The target is a DUF4258 domain-containing protein from a Gammaproteobacteria bacterium, possibly one domain of a longer chain. Its site combines a short loop, neighboring strands and two helical stretches.

Target sequence: MQLEWSFAKNTQLKQERGLCFEDVEQALSGDGFVDDLPHLNAEQYPNQRLLIVLIDHYPCVVPYIRDGNKLFLKTIYPNQKLKSLFLERNDDE

The binder is a nanobody, starting as: EVQLVESGGGLVQAGGSLRLSCAASGRTSGIPAMGWFRQAPGKERTFVARILVATGSTYYADSVKGRFTISRDNAKNTVYLQMNSLKPEDTAIYYCAAQVRIAGGLSRRYWGQGTQVTVSS

Folding the sequences together gives this model.
């Protein structure tokens, strides 16, 4: 299973939001995974899912599509509306 | 509440292989990911590998890429870590971890008790 993304979108994210898809890959290959959910609007986006990851301790929502053996990352949002998806940092304290 | 039970640790010579198993049991709203972390003597616990349940997508620390493979039994909440080409620096306590959805839309990481892997030169 391989992560893919648009080079142009990645450049735009870095310039406009200070984020890049490599940050998502690093979070998934480290301590930054939070959740992997169906898209909230499954009727309009039945083929999309949402990764929830921490980038520099900040929660981000990453819409993606599974296409065969590939996961195509569409964009990165810092989405505060999904507050219920944030993990407690002191697990079970 | 979720319980994680690891097995498969032991002593092996450098260049050898081991296969770790972790079974998750108990009641849960879902387990979106499972994985492995390790803690070498005198060091912090560090990430080794993760598998996402919905897609089967896998992720590895750079230090183990190409040598370790994480996999999951699709019918069970059981994950495996195949460790090949083992090196003395892989010596650590290996902990299974599960990311579990809990009430209130929260997510909690659960840990196993760990299994010792010792790689001799």
């Amino acid at each position: 299973m391989q992560l893919e993304w648009s080079f142009a979108k990645n450049t735009q994210l870095k310039q406009e939001r200070g984020l890049c898809f490599e940050d998502v890959e690093q979070a998934l290959s480290g301590d930054g995974f939070v959740d992997d959910l169906p898209h909230l609007n499954a009727e309009q986006y039945p083929n999309q899912r949402l990764l929830i990851v921490l980038i520099d301790h900040y929660p981000c929502v990453v819409p993606y599509i599974r296409d065969g053996n590939k996961l195509f990352l569409k964009t990165i949002y810092p989405n505060q509306k999904l507050k219920s998806l944030f993990l407690e940092r002191n697990d079970d304290e | 509440e979720v319980q994680l039970v690891e097995s498969g640790g032991g002593l092996v010579q450098a260049g050898g292989s081991l296969r770790l198993s972790c079974a998750a049991s108990g009641r849960t709203s879902g387990i979106p990911a499972m994985g492995w972390f390790r803690q070498a003597p005198g060091k912090e616990r560090t990430f080794v590998a993760r598998i996402l349940v919905a897609t089967g997508s896998t992720y590895y620390a750079d230090s183990v890429k190409g040598r370790f493979t994480i996999s999951r039994d699709n019918a069970k909440n059981t994950v495996y870590l195949q460790m090949n080409s083992l090196k003395p620096e892989d010596t650590a306590i290996y902990y299974c971890a599960a990311q579990v959805r809990i009430a209130g839309g929260l997510s909690r990481r659960y840990w196993g008790q760990g299994t010792q892997v010792t790689v001799s030169s």

Each chain is numbered sequentially, without an antibody scheme. All structures and binding outcomes here are predicted, not measured. Each variant alters the binder, building on the best design so far.

A54 in CDR2 grazes target D36, R49 and R66, while S107 in CDR3 hydrogen-bonds to target V34's backbone. Do A54E and S107Y leave the target more firmly bound? No, far less firmly in the prediction. No reliable pose emerges, and neither substitution can be singled out.

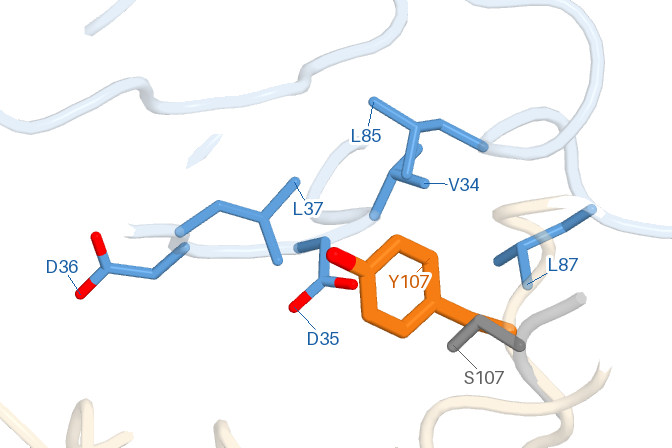
S107Y near target V34 and D35, with the old side chain gray, the new orange and target residues blue. Throughout, dashed lines are the polar contacts of just the one model drawn; only those that persist from model to model count as bonds in the text.

S107 bonds to target V34, and R108 brushes target L87. Does the S107G, R108L variant outperform the starting design? No, it is predicted to underperform badly, with no dependable pose. Losing serine's hydroxyl or loosening CDR3 might contribute.

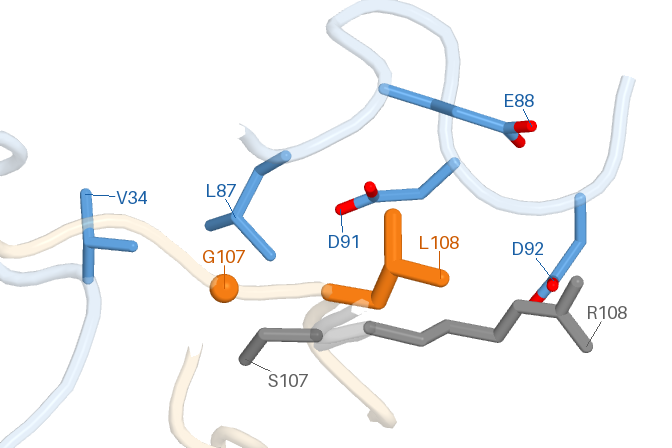
R108L and S107G near target V34 and L87.

Y59 in CDR2 rests against target L3, L28 and S29, G105 in CDR3 skims target L85, and S107 bonds to target V34. Are Y59M, G105H and S107W enhancing, neutral or detrimental? Strongly detrimental to predicted affinity. The binder cannot be placed confidently, leaving the cause unclear.

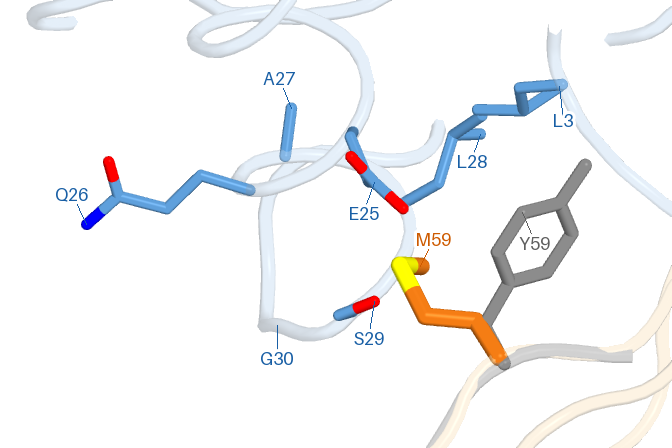
Y59M near target L3, L28 and S29.

R50 in CDR2 hydrogen-bonds to the target backbone at L28 and G30 and lies against target F33; G104 and G105 make little contact. Do R50S, G104Y and G105N tighten binding? No, predicted binding is much weaker, without a settled pose. Serine is probably too short to replace arginine's bonds, though losing the glycines may also matter.

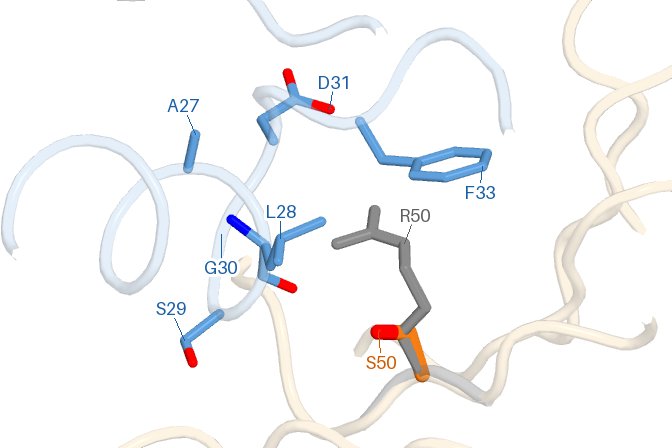
R50S near target L28, G30 and F33.

In CDR2, L52 touches target F33, A54 grazes target D36, R49 and R66, and S57 meets target M1. Does the L52I, A54V, S57D variant bind better than the start? Yes, it is predicted to, and all three substitutions carry forward.

I52 touches target F33 and D36, while V54 remains peripheral. D57 keeps the M1 contact and forms a salt bridge with target R66, despite the like-charged target D36 nearby. T58 gains a backbone hydrogen bond with target M1. These gains plausibly outweigh the hydrogen bonds that T55 and S107 lose.

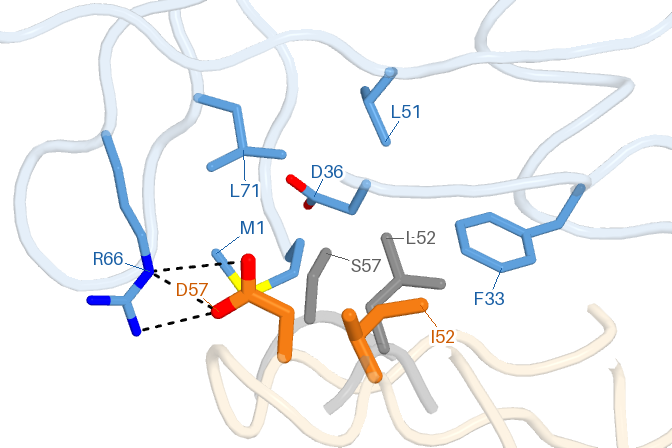
S57D and L52I near target M1, F33, D36 and R66.

R50 holds the target backbone at L28 and G30, and R109 in CDR3 forms a salt bridge with target D31. How would you classify R50S with R109N? Severely detrimental to computed affinity, with no trustworthy pose. Both replacements are shorter and neutral, so both attachments are probably lost.

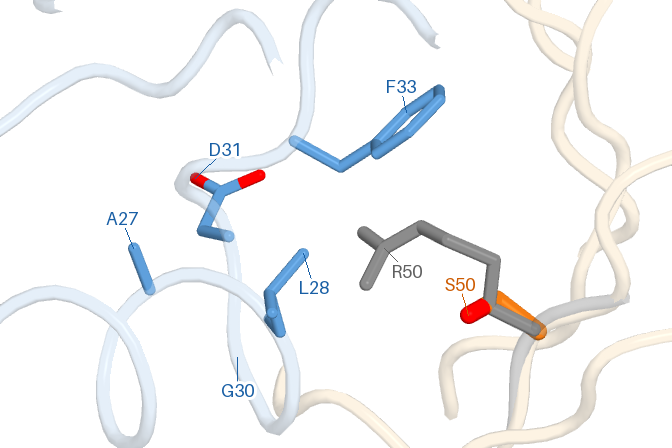
R50S beside target L28, G30 and D31.

Y59 now lies against target M1 and L28, and S107 against target F86. Do Y59E and S107R give a firmer hold? No, the modelled hold is far weaker and its geometry uncertain. A charged glutamate may be a poor replacement for an aromatic ring beside two hydrophobic residues.

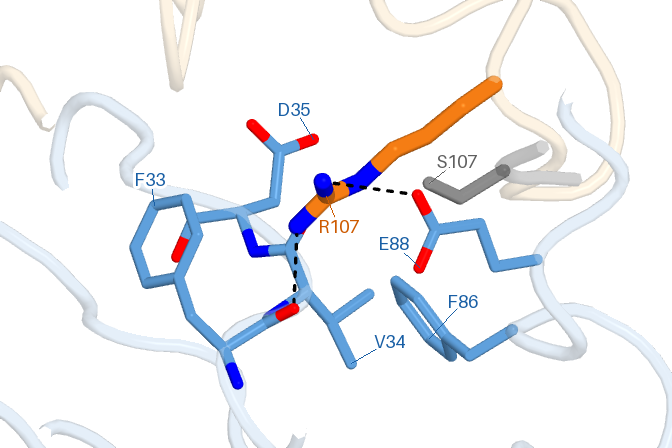
S107R near target V34, D35 and F86.

R50 and R109 grip the target around G30 and D31, whereas R108 has no steady partner. Does the R50M, R108Y, R109K variant outperform the best design so far? No, it is expected to bind far worse, and no clear pose forms. Lysine preserves a charge, but methionine cannot donate R50's hydrogen bonds, a possible cause.

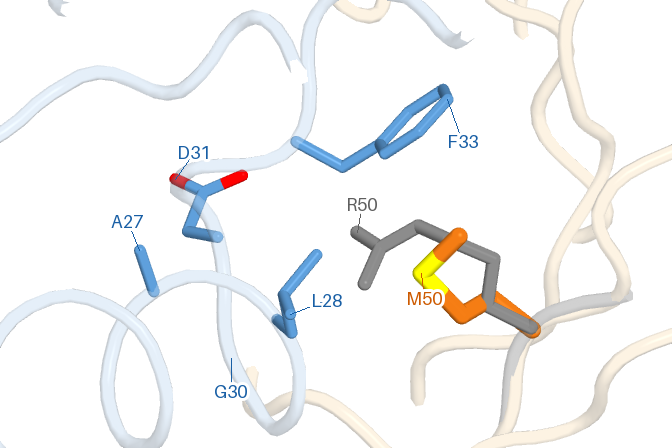
R50M near target L28, G30 and F33.

D57 touches target M1 and pairs with target R66, while Q99 in CDR3 rests on target V34. Are D57V and Q99K enhancing, neutral or detrimental? Detrimental to predicted affinity. V57 contacts target M1, R66 and L71, and K99 bonds to target F33's backbone. The likely costs are the lost salt bridge, T58's bond to target M1, and the contacts of P32 in CDR1 with target F33 and D35.

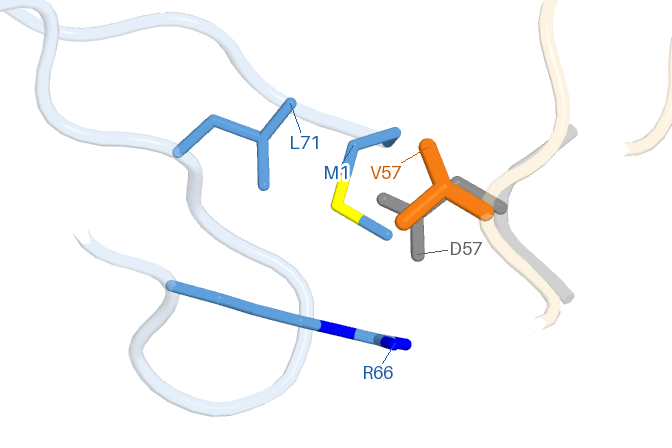
D57V among target M1, R66 and L71.

P32 sits against target F33 and D35, D57 pairs with target R66, and T58 shares a backbone bond with target M1. Do P32L, D57W and T58R leave the target more firmly bound? No, much less firmly in the computed complex. L32 keeps only target D35, and R58 merely brushes target M1. Bulky W57 reaches target M1, R66, N69 and L71, but broader contact apparently cannot repay the lost salt bridge, backbone bond and packing.

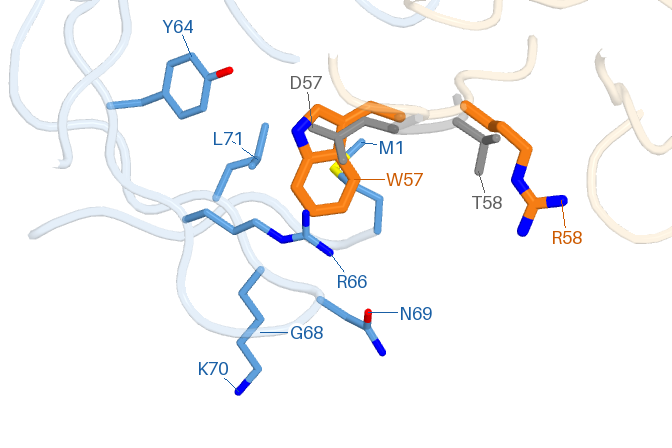
D57W and T58R near target M1, R66, N69 and L71.

R50 and T58 both bond to the target backbone, and R109 pairs with target D31. Does the R50E, T58P, R109I variant beat the best design so far? No, its predicted binding falls far short, with no reliable placement. Each change could hurt: glutamate reverses a charge, proline has no backbone NH, and isoleucine cannot form a salt bridge.

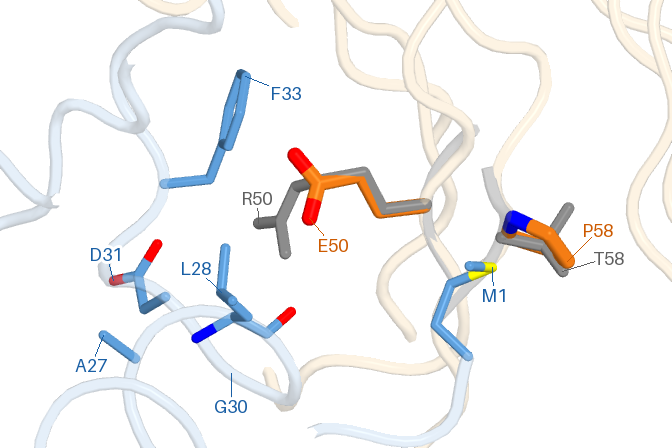
R50E and T58P near target M1, L28, G30 and D31.

R50 bonds to target L28 and G30, while G105 just reaches target F86. How would you classify R50E with G105A? Strongly detrimental to modelled affinity, leaving the pose unresolved. Glutamate cannot donate hydrogen bonds to backbone carbonyls and may repel target D31, though alanine could also constrain CDR3.

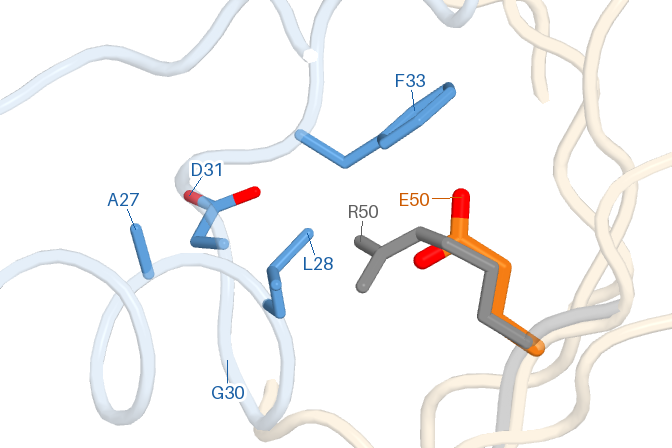
R50E near target L28, G30 and D31.

I52 fits against target F33 and D36, and T58 bonds to target M1. Do I52Y and T58I strengthen the hold? No, it is predicted to be far weaker, with no convincing pose. Tyrosine may crowd the space beside target F33, but the two effects cannot be separated.

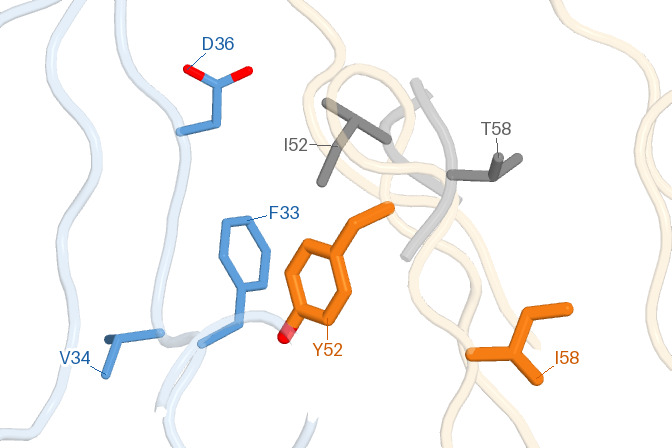
I52Y and T58I, shown with target F33, V34 and D36.

R50 bonds to target L28 and G30, D57 pairs with target R66, and L106 in CDR3 leans on target L85 and R89. Does the R50I, D57R, L106N variant outperform the best design so far? No, it greatly underperforms in the prediction and finds no dependable pose. Isoleucine lacks arginine's hydrogen-bond donors, R57 may repel target R66, and asparagine probably gives up hydrophobic contact.

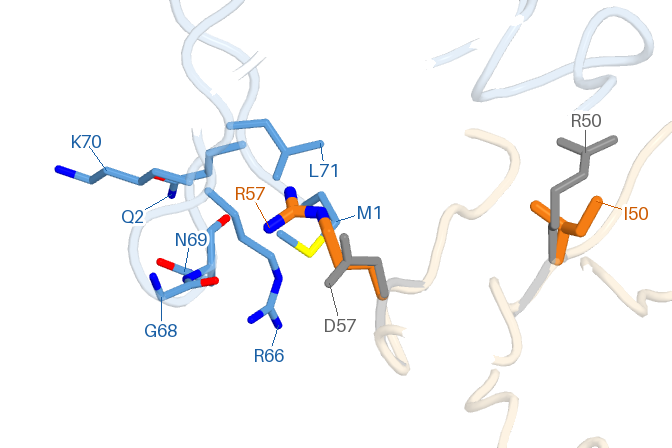
D57R and R50I, shown with target M1, R66 and L71.

L106 contacts target L85 and R89 in a helix, and S107 touches target F86. Are L106R and S107Y enhancing, neutral or detrimental? Enhancing for predicted affinity, and both carry forward.

R106 keeps contact with target L85 and adds a salt bridge with target E88. Y107 lies across target V34 and D35 and hydrogen-bonds to D35, while Q99 gains a bond to target V34's backbone. Both new side chains combine packing with a polar bond, which may explain the gain. S107Y fares badly alongside A54E in the first variant, so either that partner is responsible or tyrosine needs this setting.

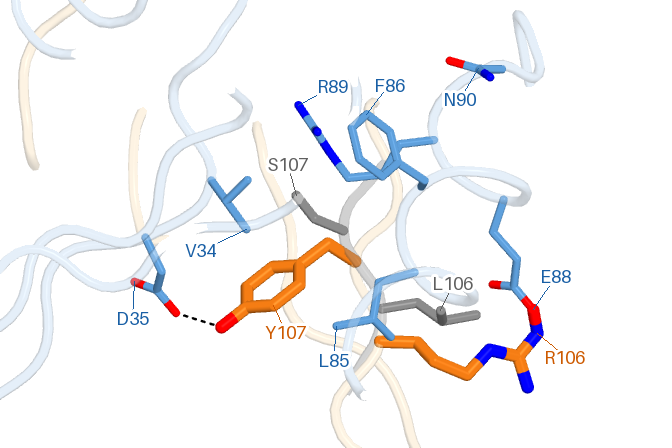
S107Y and L106R near target V34, D35, L85 and E88.

D57 pairs with target R66, Q99 bonds to the target backbone at F33 and V34, and Y107 bonds to target D35. Do D57S, Q99N and Y107V leave the target more firmly bound? No, less firmly, as modelled. N99 keeps both bonds, and V107 touches target V34, D35 and F86 and gains backbone bonds to target L85 and L87. However, S57 meets only target M1, and the salt bridges to target R66 and E88 disappear along with tyrosine's hydrogen bond, probably outweighing those gains.

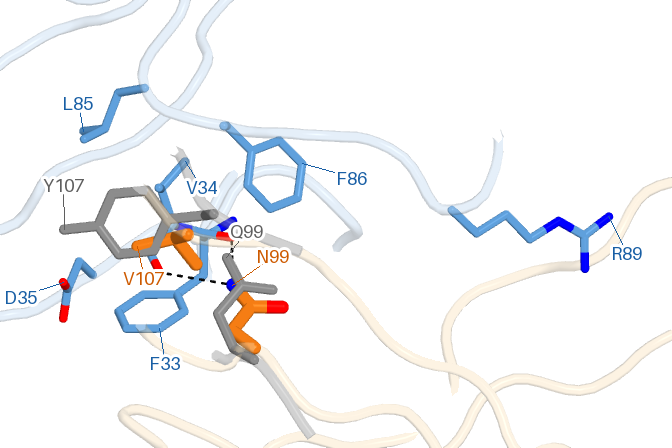
Y107V and Q99N near target F33, V34, D35 and F86.

The best design overall carries L52I, A54V, S57D, L106R and S107Y. It is predicted to bind far better than the start, through a confidently modelled interface.

Final sequence: EVQLVESGGGLVQAGGSLRLSCAASGRTSGIPAMGWFRQAPGKERTFVARIIVVTGDTYYADSVKGRFTISRDNAKNTVYLQMNSLKPEDTAIYYCAAQVRIAGGRYRRYWGQGTQVTVSS

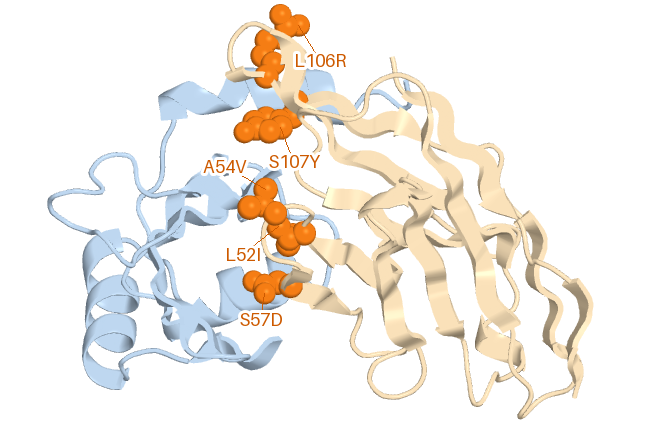
The final complex, with the target pale blue, the binder pale orange and side chains that differ from the start as orange spheres.

The predictions favor a binder that surrounds target F33 with P32, A33, R50 and I52 and hydrogen-bonds to the nearby target backbone through R50 and Q99. Arginine at 50 looks especially important: every variant replacing it fares far worse, although none changes it alone. Around this center, they favor complementary charges, with D57 facing target R66, and R101, R106 and R109 facing target D35, E88 and D31 respectively. Tyrosine suits position 59, against target M1 and L28, and, alongside R106, position 107, against target V34 and D35. Threonine at 58 supports a backbone bond to target M1.

Judging from these grouped substitutions, the changes to avoid are removing or reversing the charges at 50 and 57, adding bulk at 52 and 58, and trading a salt bridge for broader hydrophobic contact.